Design review of an antibody Fv against an HPr family phosphocarrier protein

The target is an HPr family phosphocarrier protein from Chloroflexota: MNQSEPLHTQVTITHPLGLHLRMSKDMVHVANQYRATITAQNLTRQSPVVDVKSILQLMRLQARQGHTIQLHAQGPDAREALHALRSLLETPPVVPSL

The starting Fv, numbered sequentially along each chain: VH: EVQLVQSGAEVKKPGSSVKVSCKASGYTFRVYHISWVRQAPGQGLEWMGEILAYVNLLYYAQKFQGRVTITADESTSTAYMELSSLRSEDTAVYYCARSLNEDSPDLDYWGQGTLVTVSS VL: NFMLTQPHSVSESPGKTVTISCTRSSGSFGGAYFQWYQQRPGSAPTTVIYRNTNRPSGVPDRFSGSIDSSSNSASLTISGLKTEDEADYYCQSDDLINFIEVFGGGTKLTVL

The predicted pose of the binder on its target:
Amino acid sequence: MNQSEPLHTQVTITHPLGLHLRMSKDMVHVANQYRATITAQNLTRQSPVVDVKSILQLMRLQARQGHTIQLHAQGPDAREALHALRSLLETPPVVPSL
Amino acid sequence: EVQLVQSGAEVKKPGSSVKVSCKASGYTFRVYHISWVRQAPGQGLEWMGEILAYVNLLYYAQKFQGRVTITADESTSTAYMELSSLRSEDTAVYYCARSLNEDSPDLDYWGQGTLVTVSS
Amino acid sequence: NFMLTQPHSVSESPGKTVTISCTRSSGSFGGAYFQWYQQRPGSAPTTVIYRNTNRPSGVPDRFSGSIDSSSNSASLTISGLKTEDEADYYCQSDDLINFIEVFGGGTKLTVL
């Protein structure tokens, strides 16, 4: 069990609406597919550290466009958990003009 | 214009499976959730599940867990819903609908519906 | 899971106002928004209210939505009722704990 140090990464929120309710729900659902402990902090707001597996806690992140979010994960699947969360957050949805 | 076009009506026997397609056009398919909602004759709307294609994120209603499989093919902009072990109670119109990828999950565009009839 | 309860039917005369209620059954108030869909016979549903109070483009301003957090409920109000408003109306909200969408049982609006 040599996974005592948490893995971490930073993501800048690029979506014009920030980390809105739909994206927050998707983040929680992604996080809940992994065994790792996953936390986040909005570094731009100096927010409290929140549990990414709790929608109520995650909503306190109050991340807006341009904010930098630090993610931490610790556990047997921590690397895959962070990869999945980065993939979700770094591919901002674009509503095409019709 | 945004369109969701579903496959045609099907008649199935109990115990079989059905796979309904939902082809999307007029928007960036991979970044919107596609939900599946059914409606039995004379009954209300029943949510079955949804998919977000670019990360293959799946949600299923507990009632259908184990019988429903939702998939998406980004190359054809098509979502699929497969329901197995069909029963007469599964006779319904099956809709796909697009969820906005914004602060609220509302179903802003709906397919025309696919009638699936399960009879012996 | 929670349930959304709507009256089975409501009726009112043209020009009057009708209100359709939608009550969430869980004991704790959720943070999720309420949506309202209109469904005419033989057609797919269309959105008339999203995020509790907002109207999509093309929906007349005589349609309005509201919430009452003390009673854990939402309401759709249609003023200046027209015969074309005769339809089935469904409320919808998310279960943010179980990650599912929940529809109400539907309300048949009859315009007499």

All structures and changes in binding described here are predictions, not measurements.

The first design, heavy-chain P105→D/light-chain D94→T, is set against the starting Fv, and its predicted binding is superior. In CDR-H3, proline only grazes target R22, whereas aspartate forms salt bridges with both R22 and K25. The CDR-L3 threonine gives up a bridge to target K25, but light-chain E101 gains one. Better placement of negative charge probably helps, though neither edit is tested alone. This design becomes the incumbent, the base for further edits.

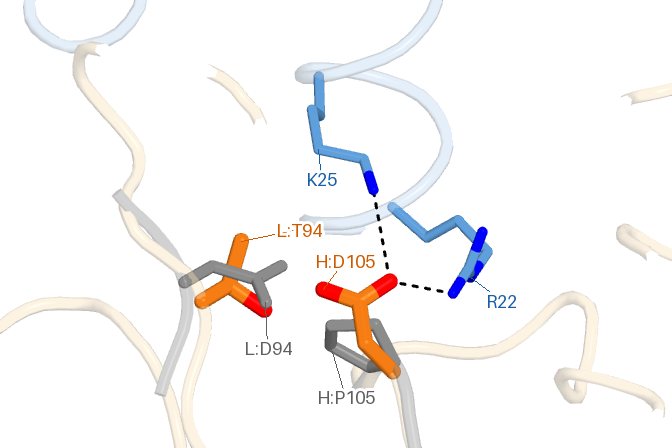
Heavy-chain P105→D/light-chain D94→T near target R22 and K25, with old side chains gray, new ones orange and target residues blue. In every panel, a dashed line is a polar contact in that particular model; the text follows the consensus of the predictions, so the two can differ.

The heavy-chain D105→E design shows essentially unchanged predicted binding. The longer acid still bridges target R22 and K25, while light-chain E101 loses its bridge to K25 and light-chain L96 leaves target L21. Either acid seems to serve, and D105 stays.

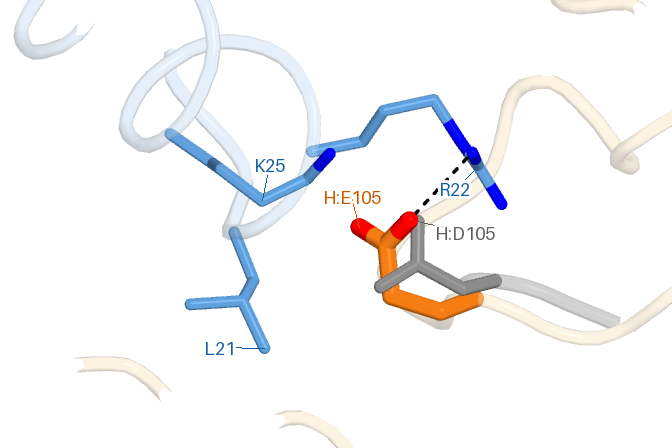
Heavy-chain D105→E with target L21, R22 and K25.

Against the incumbent, heavy-chain D103→S/light-chain F99→L wins on predicted affinity. The CDR-H3 serine rests against target H20 as aspartate did, and the CDR-L3 leucine covers target K25, V28 and H29 as phenylalanine did. Heavy-chain E102 loses contact with target L17. These contacts do not explain the gain or show which edit supplies it. Both are carried forward.

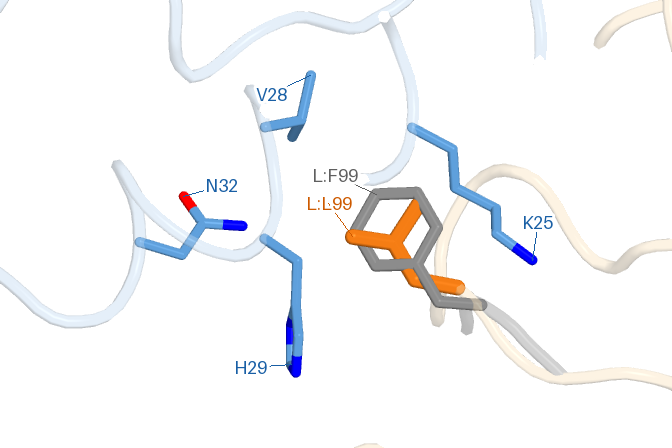
Light-chain F99→L with target K25, V28, H29 and N32.

Heavy-chain S103→Y is compared with the incumbent, and its modelled binding is indistinguishable. Tyrosine reaches beyond target H20 to H15 and L17, but covering more of this loop appears to bring no net benefit. S103 stays.

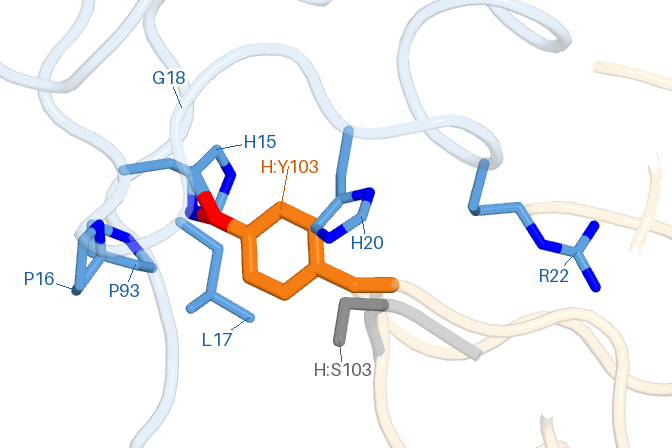
Heavy-chain S103→Y with target residues including H15, L17 and H20.

The heavy-chain V55→L/light-chain L99→D design shows sharply reduced predicted binding. In the incumbent, the CDR-H2 valine lies against target L88, and the leucine against target K25, V28 and H29. The edited Fv cannot be placed reliably, so its contacts are unknown. Crowding near target L88 or a charge beside nonpolar V28 could be responsible. Neither edit is kept.

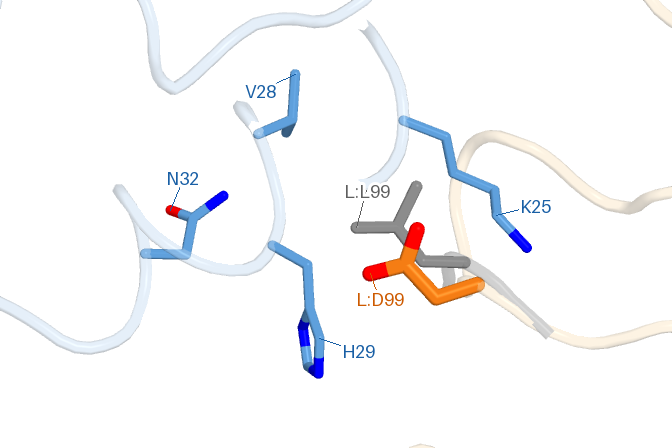
Light-chain L99→D with target K25, V28, H29 and N32.

Against the incumbent, light-chain L99→E loses heavily on predicted affinity. Glutamate touches target H29 and hydrogen-bonds to it, but gives up leucine's packing against K25 and V28. Light-chain L96 picks up contact with target K25. This single edit suggests that a hydrogen bond cannot replace hydrophobic cover here, which also fits the aspartate result. L99 stays.

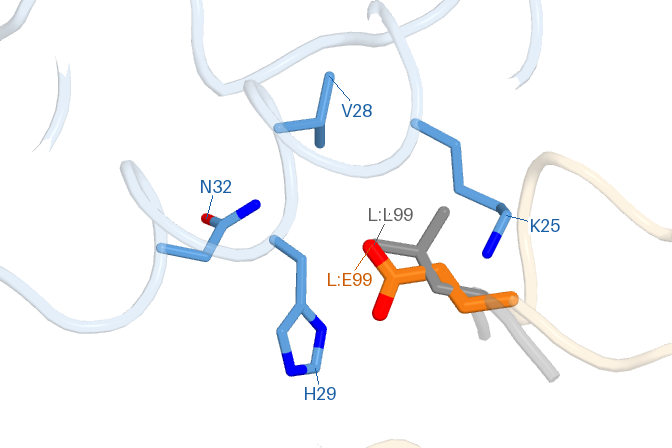
Light-chain L99→E with target K25, V28, H29 and N32.

Set against the incumbent, heavy-chain E102→D/S103→D has much the same computed binding. Position 102 trades a hydrogen bond to target H15 and contact with V94 for a backbone-to-backbone hydrogen bond with R22. Position 103 keeps target H20 and adds packing against L21 and a hydrogen bond to its backbone. Heavy-chain V31 meets target T91, and the heavy-chain N101 backbone bonds to target H15. The exchanges appear to cancel, and neither edit is kept.

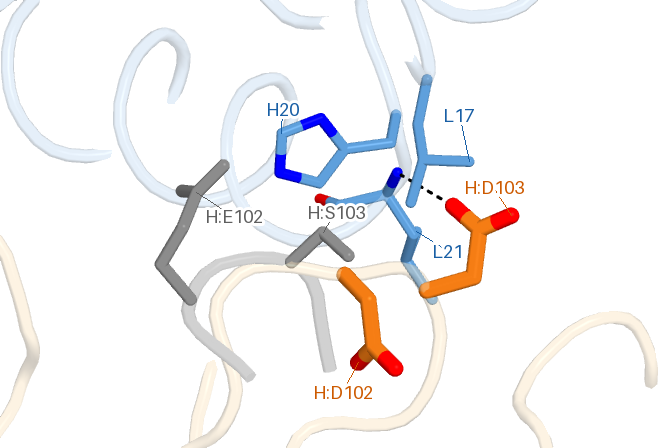
Heavy-chain E102→D/S103→D with target L17, H20 and L21, the old binder overlaid on the new pose.

The heavy-chain Y32→W design shows about the same predicted binding. Either aromatic ring in CDR-H1 lies against target V94, so the larger one finds no new partner, and heavy-chain H33 loses its hydrogen bond to target R22. Y32 stays.

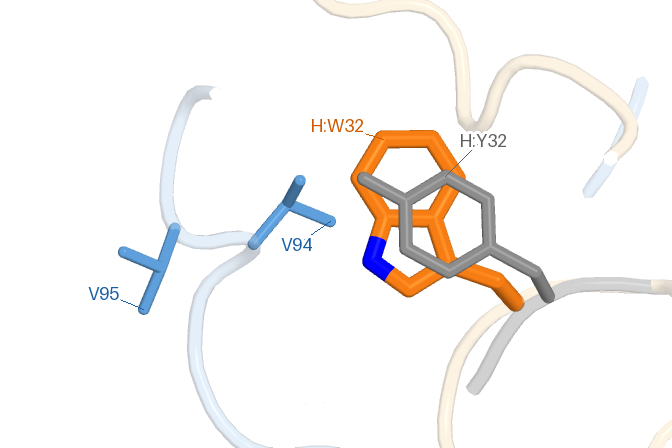
Heavy-chain Y32→W with target V94 and V95.

Heavy-chain L57→F/S104→V loses to the incumbent by a wide margin on predicted affinity. The CDR-H2 leucine sits against target D26, H29 and V30, while the CDR-H3 serine only brushes R22. No dependable model of the new complex emerges. A rigid ring may fit poorly against the helix, or branched valine may disturb CDR-H3, but the effects cannot be separated. Both edits are dropped.

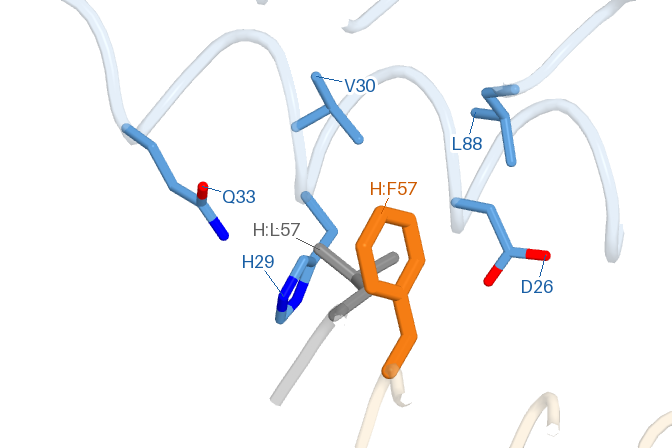
Heavy-chain L57→F with target D26, H29, V30, Q33 and L88.

Heavy-chain Y54→M is set against the incumbent, and its predicted binding is inferior. Methionine preserves this CDR-H2 position's packing against target L88 and T91 but has no hydroxyl to bond to the L88 backbone. Heavy-chain V55 also loses target L88, although heavy-chain V31 gains target T91. The missing hydrogen bond is a likely cause, and Y54 stays.

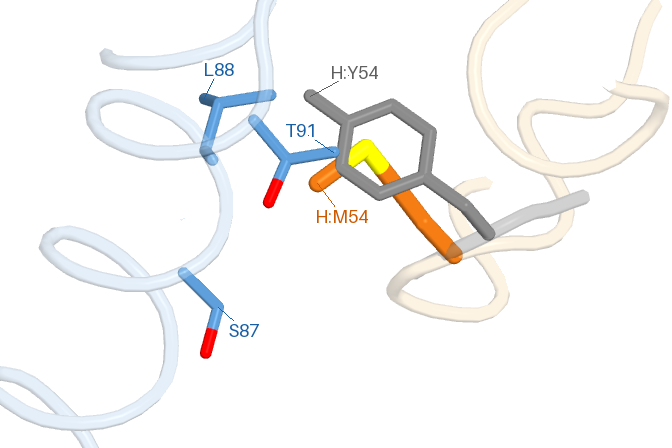
Heavy-chain Y54→M with target S87, L88 and T91.

The heavy-chain Y32→W/H33→D design shows greatly reduced computed binding. Histidine hydrogen-bonds to both target R22 and D26, whereas aspartate forms a salt bridge with R22 and loses D26. The Fv shifts, and tryptophan does not hold tyrosine's contact with target V94. Since Y32→W alone is neutral, suspicion falls on placing an acid near target D26, though the edits may interact. Neither is kept.

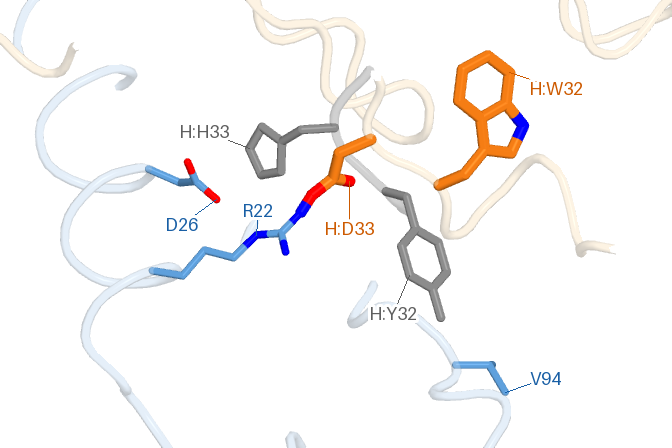
Heavy-chain Y32→W/H33→D with target R22, D26 and V94.

Against the incumbent, heavy-chain R30→S/N101→S ties on predicted affinity. The CDR-H1 arginine skims target T91 and the CDR-H3 asparagine touches target P96, while neither serine holds a lasting contact. Those contacts seem dispensable, and the incumbent stands.

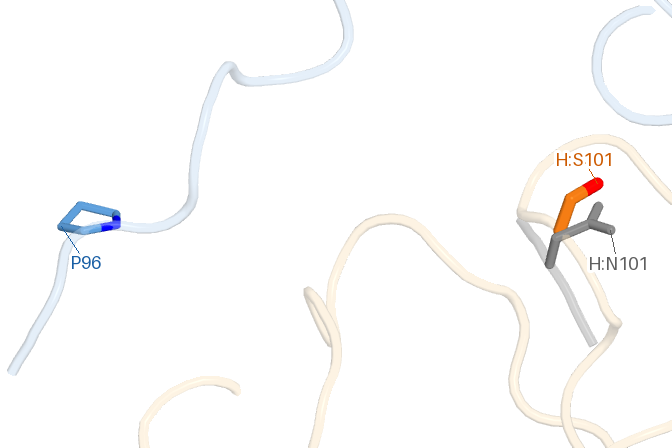
Heavy-chain N101→S with target P96.

Compared with the incumbent, heavy-chain Y59→Q has weaker modelled binding. The CDR-H2 tyrosine lies against target K25 and H29 and hydrogen-bonds to D26. Glutamine retains only H29, and heavy-chain E50 now sits close to the like charge of target D26. Lost contacts and repulsion may both contribute. Y59 stays.

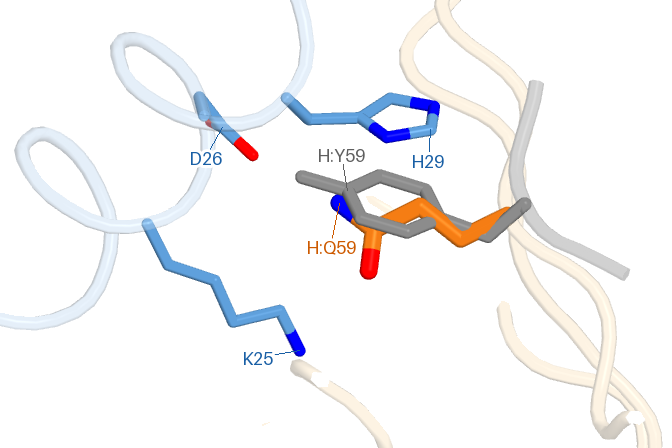
Heavy-chain Y59→Q with target K25, D26 and H29.

The heavy-chain H33→Q/D105→P design shows much weaker predicted binding. Glutamine keeps histidine's hydrogen bonds to target R22 and D26, but the return to proline removes a salt bridge to R22. That arginine gains a bridge from heavy-chain D106 and a backbone hydrogen bond from heavy-chain L100, apparently without making up the loss. Removing D105 is the more visible explanation, although H33→Q is untested alone. Both edits are dropped.

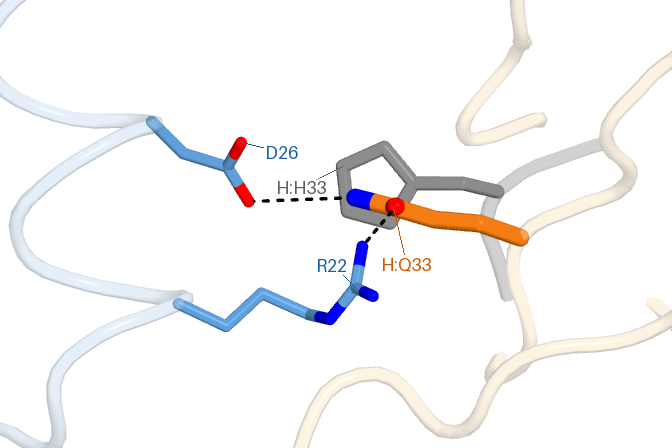
Heavy-chain H33→Q with target R22 and D26.

Against the incumbent, heavy-chain Y59→S loses badly on predicted affinity. Like glutamine, serine touches target H29 but abandons K25 and D26. Together the two results suggest that tyrosine's ring and hydroxyl are needed to span this stretch of helix. Y59 stays.

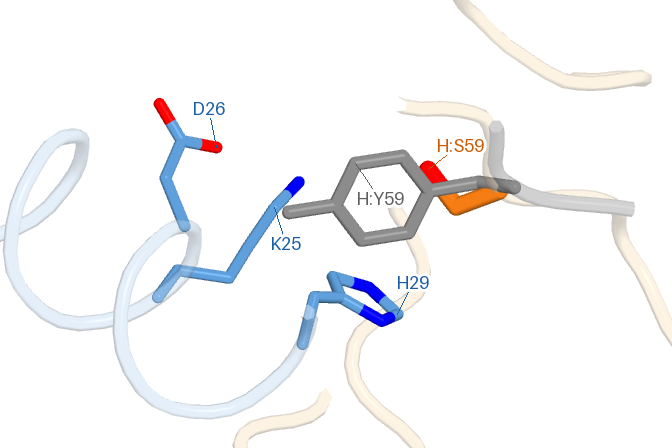
Heavy-chain Y59→S with target K25, D26 and H29.

Light-chain G31→I is set against the incumbent, and its predicted binding is superior. The CDR-L1 glycine scarcely reaches target L21, while isoleucine settles against target L56. Heavy-chain Y54 also gains a hydrogen bond to target T91. New hydrophobic contact, where there was no side chain, plausibly explains the gain. The edit is kept.

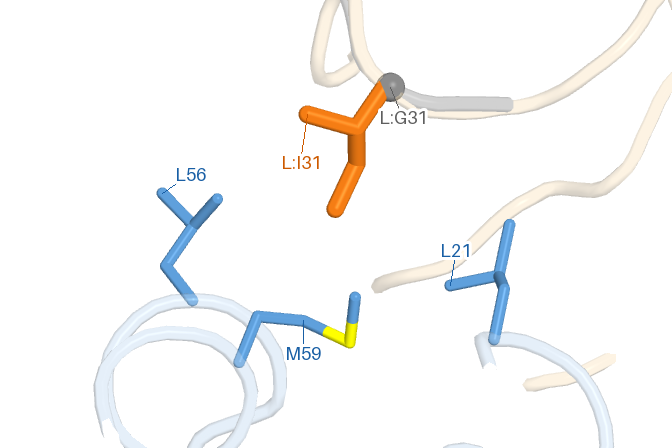
Light-chain G31→I with target L21, L56 and M59.

The best design combines heavy-chain D103→S/P105→D with light-chain G31→I/D94→T/F99→L. It is predicted to bind far better than the starting Fv, and its interface is modelled with confidence.

Its sequence: VH: EVQLVQSGAEVKKPGSSVKVSCKASGYTFRVYHISWVRQAPGQGLEWMGEILAYVNLLYYAQKFQGRVTITADESTSTAYMELSSLRSEDTAVYYCARSLNESSDDLDYWGQGTLVTVSS VL: NFMLTQPHSVSESPGKTVTISCTRSSGSFGIAYFQWYQQRPGSAPTTVIYRNTNRPSGVPDRFSGSIDSSSNSASLTISGLKTEDEADYYCQSTDLINLIEVFGGGTKLTVL

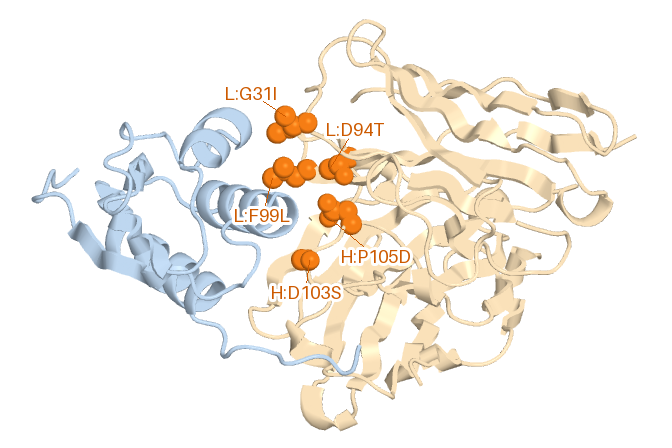
The whole final complex, with the target pale blue, the binder pale orange and side chains that differ from the start as orange spheres.

The predictions favor a binder that meets target R22 and K25 with acids, here heavy-chain E50, aspartate or glutamate at heavy-chain 105, and light-chain E101. Neighbouring target D26 appears to prefer neutral hydrogen-bond donors, supplied by heavy-chain H33 and Y59. Tyrosine is favored at heavy-chain 54 and 59, where it both packs and hydrogen-bonds. Around this polar centre, the models favor aliphatic side chains: light-chain L99 against target V28 and H29, light-chain I31 against target L56 and, less certainly, heavy-chain V55 and L57 against target L88 and V30.

The predictions argue against an acid at light-chain 99, replacing either of those tyrosines and, on evidence from paired edits, an acid at heavy-chain 33, proline at heavy-chain 105 or more bulk at heavy-chain 55 and 57. Larger rings at heavy-chain 32 and 103 bring no expected gain.